Nanobody variants against a strand-rich site on nitrite reductase

A surface that mixes greasy and charged side chains poses a problem for a binder, which has to cover the nonpolar groups without cutting the charges off from water or a partner. This site on nitrite reductase from Pseudomonadota is such a surface, with leucine, valine and isoleucine lying among arginine, aspartate and glutamate. All structures and binding outcomes described here are computed, not measured.

The target sequence, which may be one domain of the enzyme: MEWLALGSIEEIPALGGRYVDTPQGQIAILRNENDEIFAVSNRCPHRGGPLSEGFVSGKIVFCPLHNWQIDLEKGEAMAPDHGCVKTFPVKIEDQQVWLGLVGVTP

The starting nanobody: AVQLQASGGGFVQPGGSLRLSCAASGFTSDYGAMNWFRQAPGKEREFVSEIGGPGGNTYYADSVKGRFTISRDNSKNTVYLQMNSLRAEDTATYYCAKLPFLRSRGGEPKYWGQGTQVTVSS

In silico complex, binder last:
């Protein structure tokens, strides 16, 4: 598995995110209130809204276009909505965020 | 030191073609997006085109769609802008730019080249 250095956790806004372009596509890098980092494809399953612009709380991101709630651990829209996004491995070492370039579809 | 070297500008008649190149060096990551912007005298700098990292998408300003094509050669760390069917309003200094790896929508490019002049005149 290839690991990409993304930078310091401080470059990612709390309760929101950034995105990166990679060979696996555009990936949202999201940070919650507890400094947990999640990586998912930057495309809401409904109409493709950019999840990097969504509000992040706990393990959920809210799609900016239609406010769908996406479970960031499972990579799935929460009921009553449906659809999936790829999730990507993330690790944090000494404030450095790393992204694994192998996506997982639920 | 990080450098972006734009080249390929010149004088061309309307309807002609030019190919611009932007060679990047000194970067620790090659996955970031690259942009072309242009600025005509007395006007604000405007977006022309973007190419994402490897496997990423391409985007074009409406004024150049169908006439300009952006591409990249990852083996040479070089981005190209093929400009066809050139018009007088395409006359400008063309700048290549590189965005931060961690991006936000509407964020400005972090690194800029010096620019290359394109002049379209009969």
């Amino acid at each position: 598995m290839e690991w990409l250095a993304l930078g310091s956790i401080e470059e990612i806004p709390a309760l929101g995110g950034r995105y990166v372009d990679t060979p696996q596509g555009q990936i949202a890098i999201l940070r919650n209130e507890n400094d947990e980092i999640f990586a998912v494809s930057n495309r809401c399953p409904h109409r493709g809204g950019p999840l990097s612009e969504g509000f992040v709380s706990g393990k959920i991101v809210f799609c900016p276009l239609h406010n769908w709630q996406i479970d960031l651990e499972k990579g799935e829209a929460m009921a009553p909505d449906h659809g999936c996004v790829k999730t990507f491995p993330v690790k944090i070492e000494d404030q450095q965020v790393w992204l694994g370039l192998v996506g997982v579809t639920p | 030191a990080v450098q972006l070297q734009a080249s390929g500008g010149g004088f061309v008649q309307p309807g002609g073609s030019l190919r611009l190149s932007c060679a990047a060096s000194g970067f620790t990551s090659d996955y970031g997006a690259m942009n072309w912007f242009r600025q005509a005298p007395g006007k604000e700098r405007e977006f022309v085109s973007e190419i994402g990292g490897p496997g990423g998408n391409t985007y074009y300003a409406d004024s150049v769609k169908g006439r300009f094509t952006i591409s990249r050669d990852n083996s040479k760390n070089t981005v190209y802008l093929q400009m066809n069917s050139l018009r007088a309003e395409d006359t400008a200094t063309y700048y290549c730019a590189k965005l931060p790896f961690l991006r936000s929508r509407g964020g400005e490019p972090k690194y800029w080249g010096q620019g290359t002049q394109v002049t379209v005149s009969s």

Residues are numbered sequentially along each chain, not by an antibody scheme. Each candidate is made from, and compared with, the best design so far, called the incumbent.

The first candidate combines R103K and S104P in CDR3 and ranks worse than the start. The binder's Arg103 pairs its backbone with target Tyr19 and forms a salt bridge with Asp21, while its Ser104 rests on target Arg18. The mutant cannot be placed reliably. Proline may distort the neighbouring backbone pairing, but the two mutations are not separated.

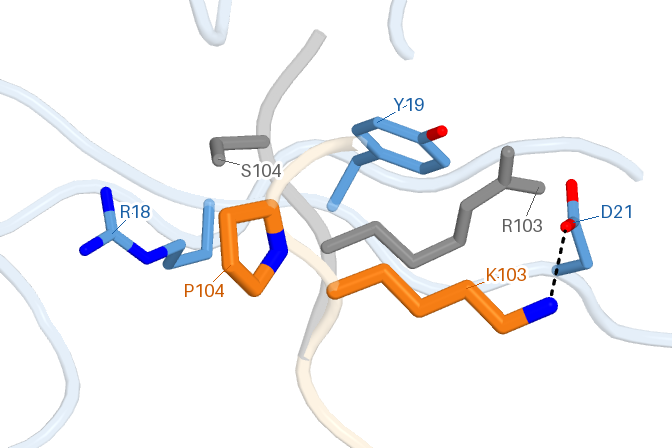
R103K and S104P near target Arg18, Tyr19 and Asp21, with old side chains gray, new ones orange and target residues blue. These views use one predicted model apiece and draw its polar contacts as dashes; only those that persist from model to model count as bonds in the text.

L102Q, also in CDR3, is predicted to impair binding. The leucine nestles among target Leu6, Val20 and Ile29, and also meets Glu11 and Arg18. Glutamine yields no dependable pose, plausibly because an amide is costly to bury against aliphatic side chains.

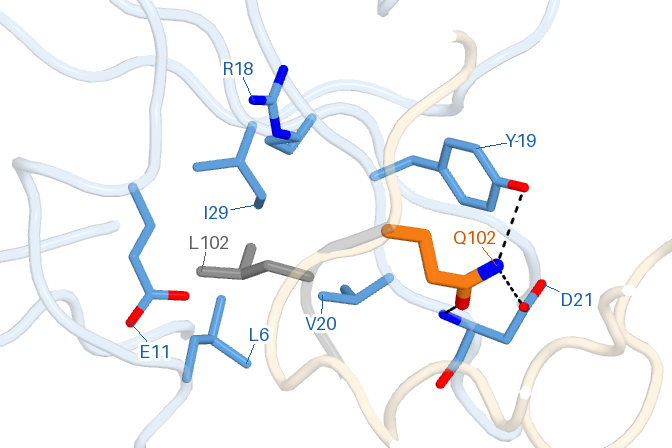
L102Q among target Leu6, Glu11, Arg18, Val20 and Ile29.

With R105L in CDR3, predicted binding is essentially unchanged, and the incumbent stays. Arginine forms a salt bridge with target Glu53, whereas leucine lies against Pro50 and Glu53. Either the charge pair is worth little or the new packing makes up for it.

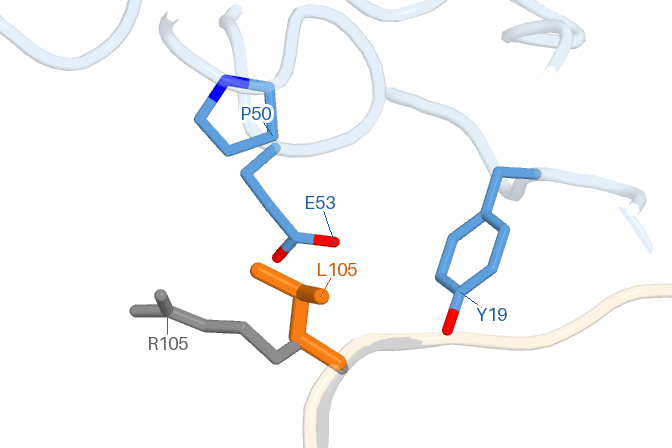
R105L beside target Tyr19, Pro50 and Glu53.

Together, L102W and S104L are predicted to be damaging. No trustworthy pose shows what replaces the fit of binder Leu102 against target Leu6 and Ile29, or of binder Ser104 against target Arg18. Tryptophan may be too bulky for the leucine's place, though either mutation could be responsible.

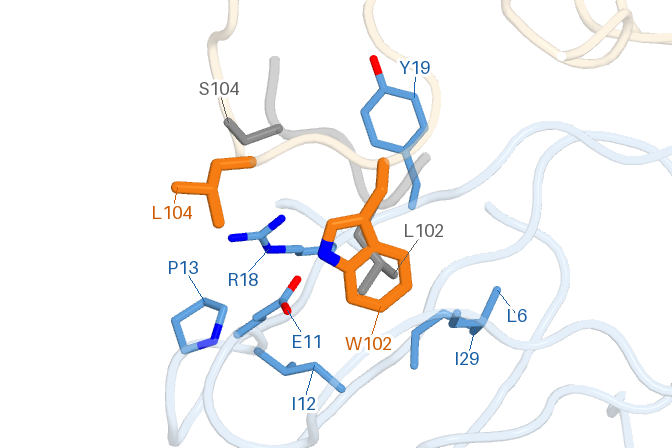
L102W and S104L with target Leu6, Ile12, Arg18 and Ile29.

R103S alone ranks worse. Arginine offers packing and hydrogen bonds to target Tyr19 and a countercharge to Asp21, and with serine the position of the binder becomes uncertain. Serine is probably too short to serve both target residues.

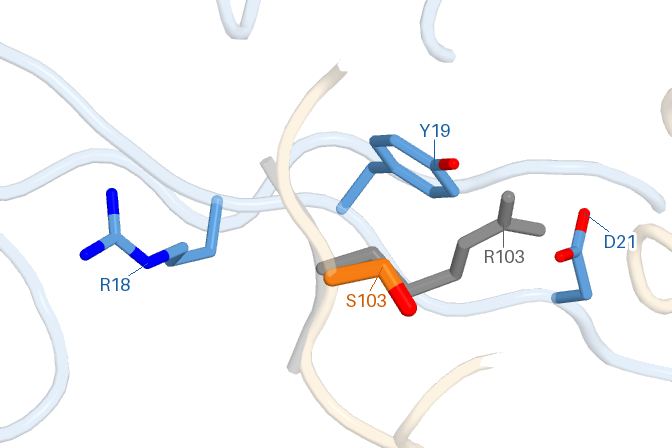
R103S next to target Arg18, Tyr19 and Asp21.

G55T in CDR2 is predicted to improve binding. Glycine has no stable contact with the target, while threonine reaches its Asp21 and Thr22. The added packing seems to outweigh the loss of contact between the binder's Tyr31, in CDR1, and target Pro23. This candidate becomes the incumbent.

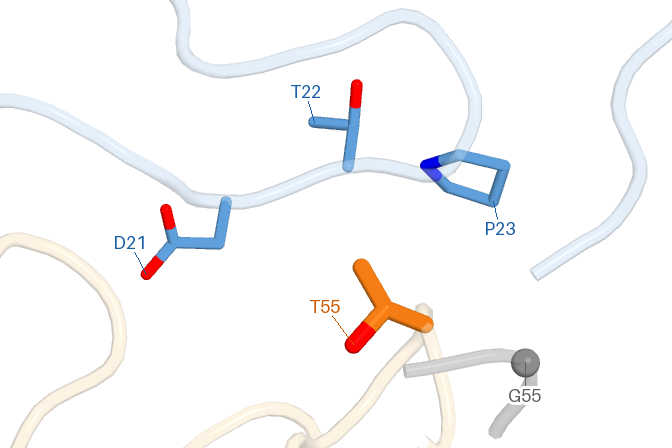
G55T near target Asp21, Thr22 and Pro23, with the old binder laid onto the new pose.

The CDR3 pair F101L and R103Q is predicted to be tolerated, ranking about level, and is not carried forward. Leucine covers target Leu4, Leu6 and Val20 as phenylalanine does. Glutamine keeps the backbone pairing and packing with target Tyr19 and replaces the Asp21 salt bridge with a hydrogen bond. Elsewhere, binder Tyr31 gains target Thr22, Pro23 and the target's own Leu101, while binder Leu102 leaves target Val20. In this combination, a long neutral donor can apparently stand in for arginine.

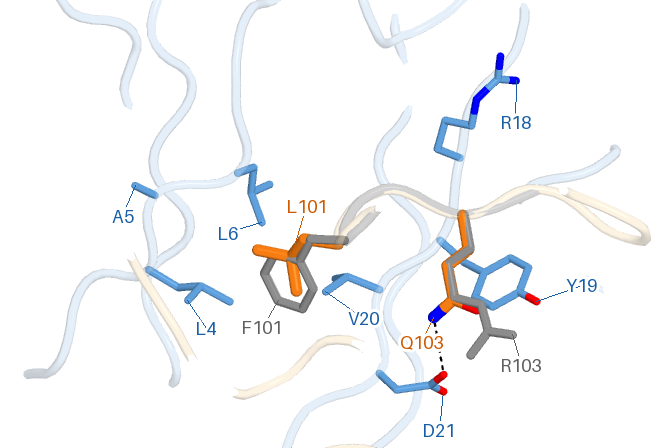
F101L and R103Q with target Leu4, Leu6, Tyr19, Val20 and Asp21.

Predicted binding is reduced by P54T with T55I in CDR2. At binder position 54, proline touches target Pro23, and threonine keeps that contact while adding packing on Thr22 and a hydrogen bond to its backbone. Isoleucine at 55, however, loses the hold on target Asp21 and Thr22. That loss may outweigh the new bond, although neither mutation is tested alone.

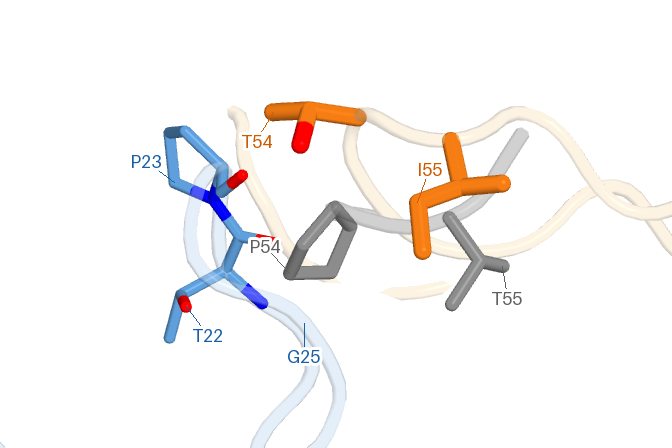
P54T and T55I near target Thr22, Pro23 and Gly25, with the old binder superposed on the new pose.

F101I with R105T is predicted to be advantageous, and both mutations enter the incumbent. Isoleucine retains the contacts with target Leu4, Leu6 and Val20. The outgoing arginine by now only grazes target Tyr19 and Glu53, whereas threonine hydrogen-bonds to Glu53. Binder Tyr31 picks up target Thr22 and Pro23, and binder Leu102 gives up target Glu11 and Val20. The gain could come from the branched side chain's fit, the hydroxyl's bond, or both.

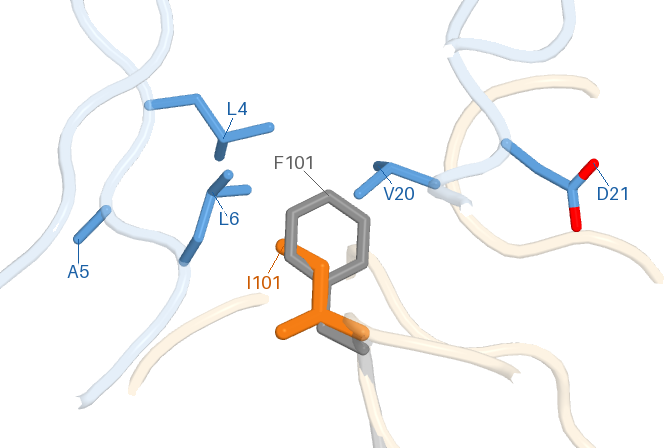
F101I against target Leu4, Leu6 and Val20.

T55A ranks worse. In the incumbent, the threonine only brushes target Thr22 and Pro23, and alanine makes no lasting contact. Such light contact hardly explains the result, so threonine may also help to shape the loop.

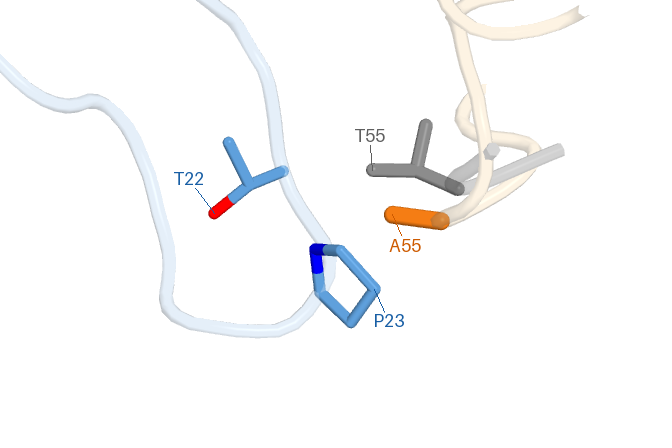
T55A beside target Thr22 and Pro23.

A candidate carrying Y31F and L102I is predicted to impair binding. Phenylalanine keeps target Leu4 but loses Thr22 and Pro23. Isoleucine keeps target Leu6 but loses Ile12, Arg18 and Ile29. In the binder's CDR2, Thr55 settles onto target Asp21 and Thr22 as Pro54 parts from target Pro23. Branching close to the backbone may deny isoleucine the leucine's reach, but the missing tyrosine hydroxyl could matter too.

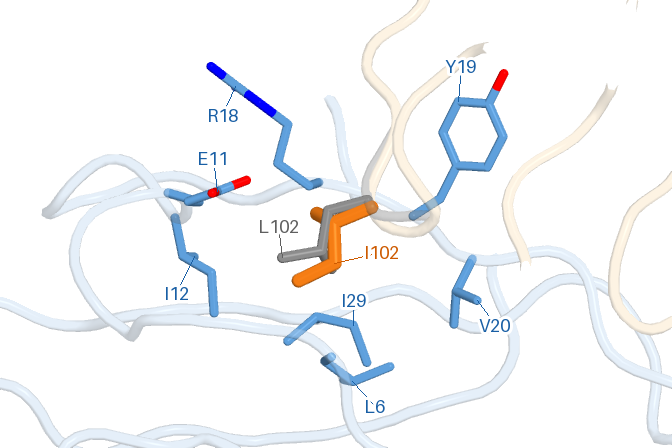
L102I among target Leu6, Ile12, Arg18 and Ile29.

R103S, now made on the current incumbent, again reduces predicted binding. Serine preserves the backbone hydrogen bond and packing with target Tyr19, but the salt bridge to Asp21 is gone. The binder's Glu50 also ends up close to that aspartate, and its Thr55 gains contact with target Thr22. Arginine may therefore both pair with the target's acid and offset a repulsion between carboxylates.

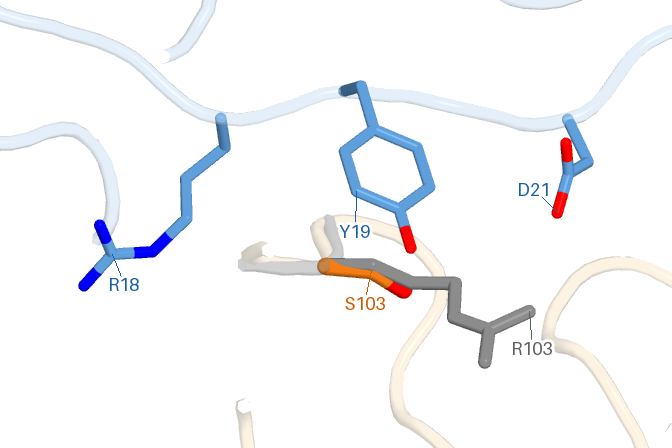
R103S with target Arg18, Tyr19 and Asp21.

I101L is predicted to be damaging. Isoleucine spans target Leu4, Leu6 and Val20, while leucine misses Leu6. Leucine does reach that residue in the earlier F101L and R103Q candidate, so its poorer fit here probably depends on the surrounding loop as well as its own shape.

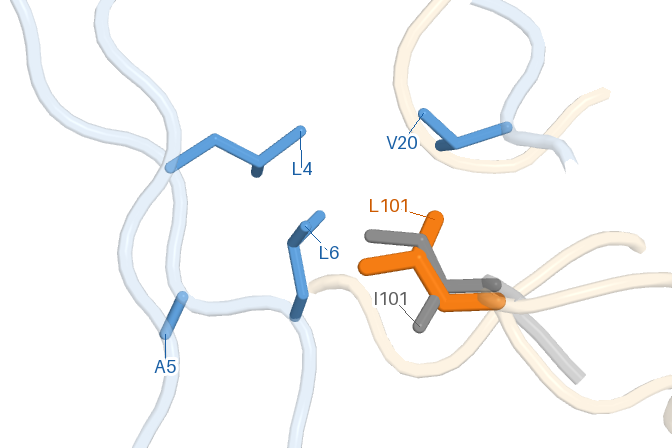
I101L facing target Leu4, Ala5, Leu6 and Val20.

Combining I101L with R103K ranks far worse. This time leucine misses target Leu4, and binder Tyr31 loses target Thr22. Lysine reproduces the arginine's interactions with target Tyr19 and Asp21, salt bridge included. The larger drop than with I101L alone suggests that lysine adds a cost, which its contacts do not explain.

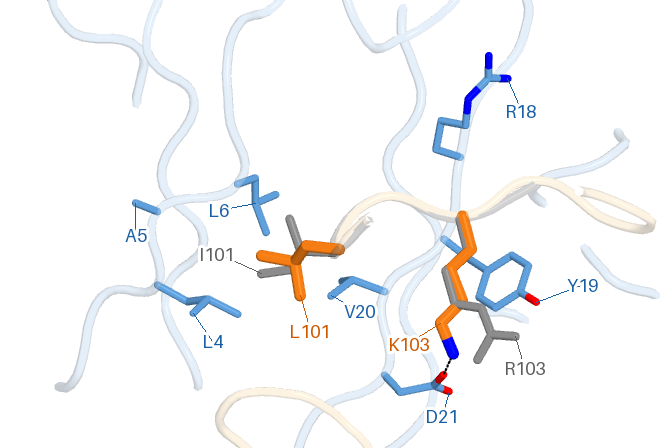
I101L and R103K with target Leu4, Leu6, Tyr19, Val20 and Asp21.

For R103S with T105R, predicted binding is reduced. Serine again holds target Tyr19 but forfeits the salt bridge to Asp21. The restored arginine at 105 pairs with target Glu53, and binder Tyr31 comes against target Asp21. A charge pair further along the loop does not appear to replace the one lost at 103.

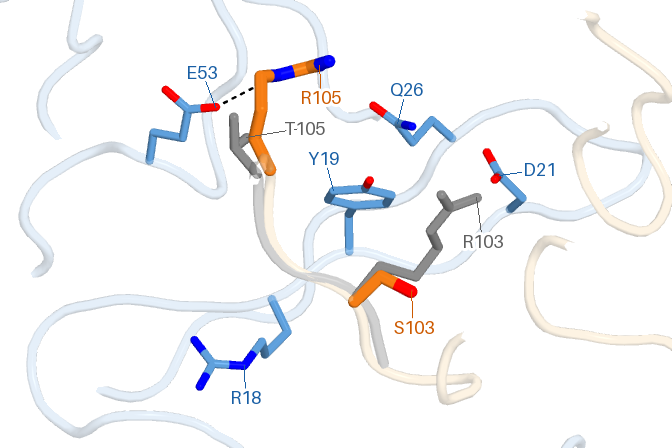
R103S and T105R near target Tyr19, Asp21 and Glu53.

Y31F with R103G is predicted to impair binding severely. In the incumbent, the tyrosine lies on target Leu4, Thr22 and Pro23, and the arginine engages target Tyr19 and Asp21. The mutant has no credible binding geometry. Glycine removes the side chain and may loosen CDR3, though the share due to each mutation is unknown.

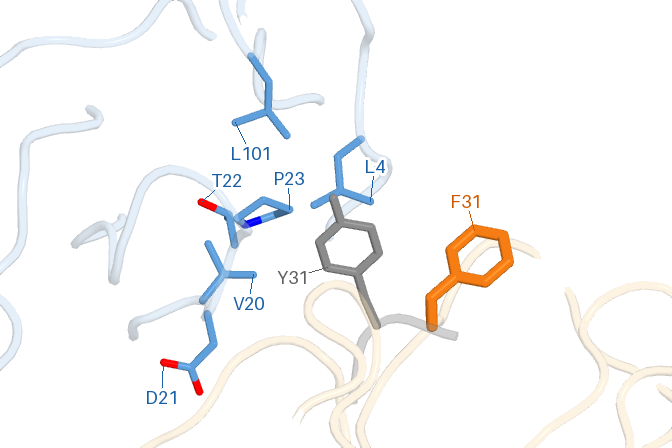
Y31F near target Leu4, Thr22 and Pro23.

P54L with S104W ranks better, and both mutations are kept. Proline touches target Thr22 and Pro23, whereas leucine touches Thr22 and extends to Leu4. Tryptophan, like serine, lies against target Arg18. Binder Tyr31 shifts from target Thr22 and Pro23 to Pro106, and binder Thr55 closes on target Asp21 and Thr22. Leucine may cover more nonpolar surface, and an indole offers arginine a broad face, but neither mutation can be credited alone.

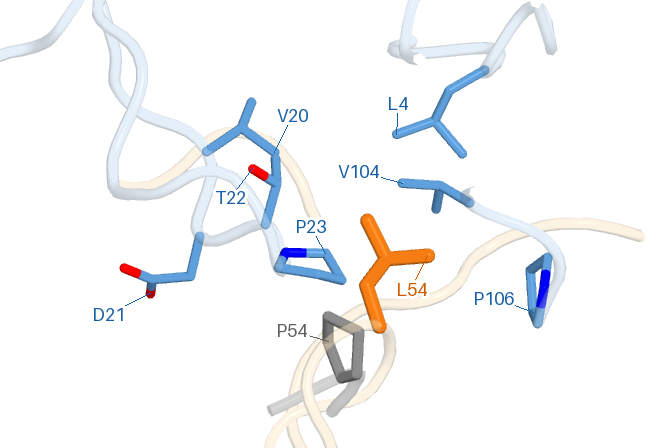
P54L with target Leu4, Thr22, Pro23 and Pro106.

That candidate is the best overall. It carries P54L, G55T, F101I, S104W and R105T and ranks far better than the start, with an interface predicted at moderate confidence.

Its sequence: AVQLQASGGGFVQPGGSLRLSCAASGFTSDYGAMNWFRQAPGKEREFVSEIGGLTGNTYYADSVKGRFTISRDNSKNTVYLQMNSLRAEDTATYYCAKLPILRWTGGEPKYWGQGTQVTVSS

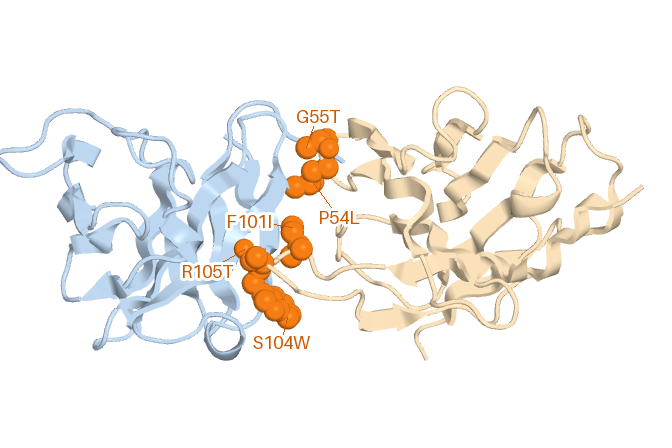
The whole final complex, with the target pale blue, the binder pale orange and side chains that differ from the start as orange spheres.

Against this target, the predictions favor a CDR3 that joins nonpolar packing to backbone pairing. Isoleucine at binder position 101 covers target Leu4, Leu6 and Val20, and leucine at 102 fits among target Leu6, Ile12, Arg18 and Ile29. Position 103 pairs with the backbone of target Tyr19 and wants a long side chain that engages Asp21. Arginine is favored there, with glutamine tolerated in one combination.

Around that core, the predictions favor tyrosine at binder position 31 against target Leu4, and threonine at 55 against target Asp21 and Thr22. Leucine at 54, tryptophan at 104 on target Arg18, and threonine at 105 bonded to target Glu53 are supported only through paired mutations, and 105 seems not to need a charge. The predictions argue against serine at 103, glycine or alanine at 55, glutamine at 102, and exchanging isoleucine for leucine at 101. Paired mutations also cast doubt on lysine or glycine at 103, tryptophan or isoleucine at 102, and phenylalanine at 31, so even close chemical relatives should not be assumed interchangeable at this site.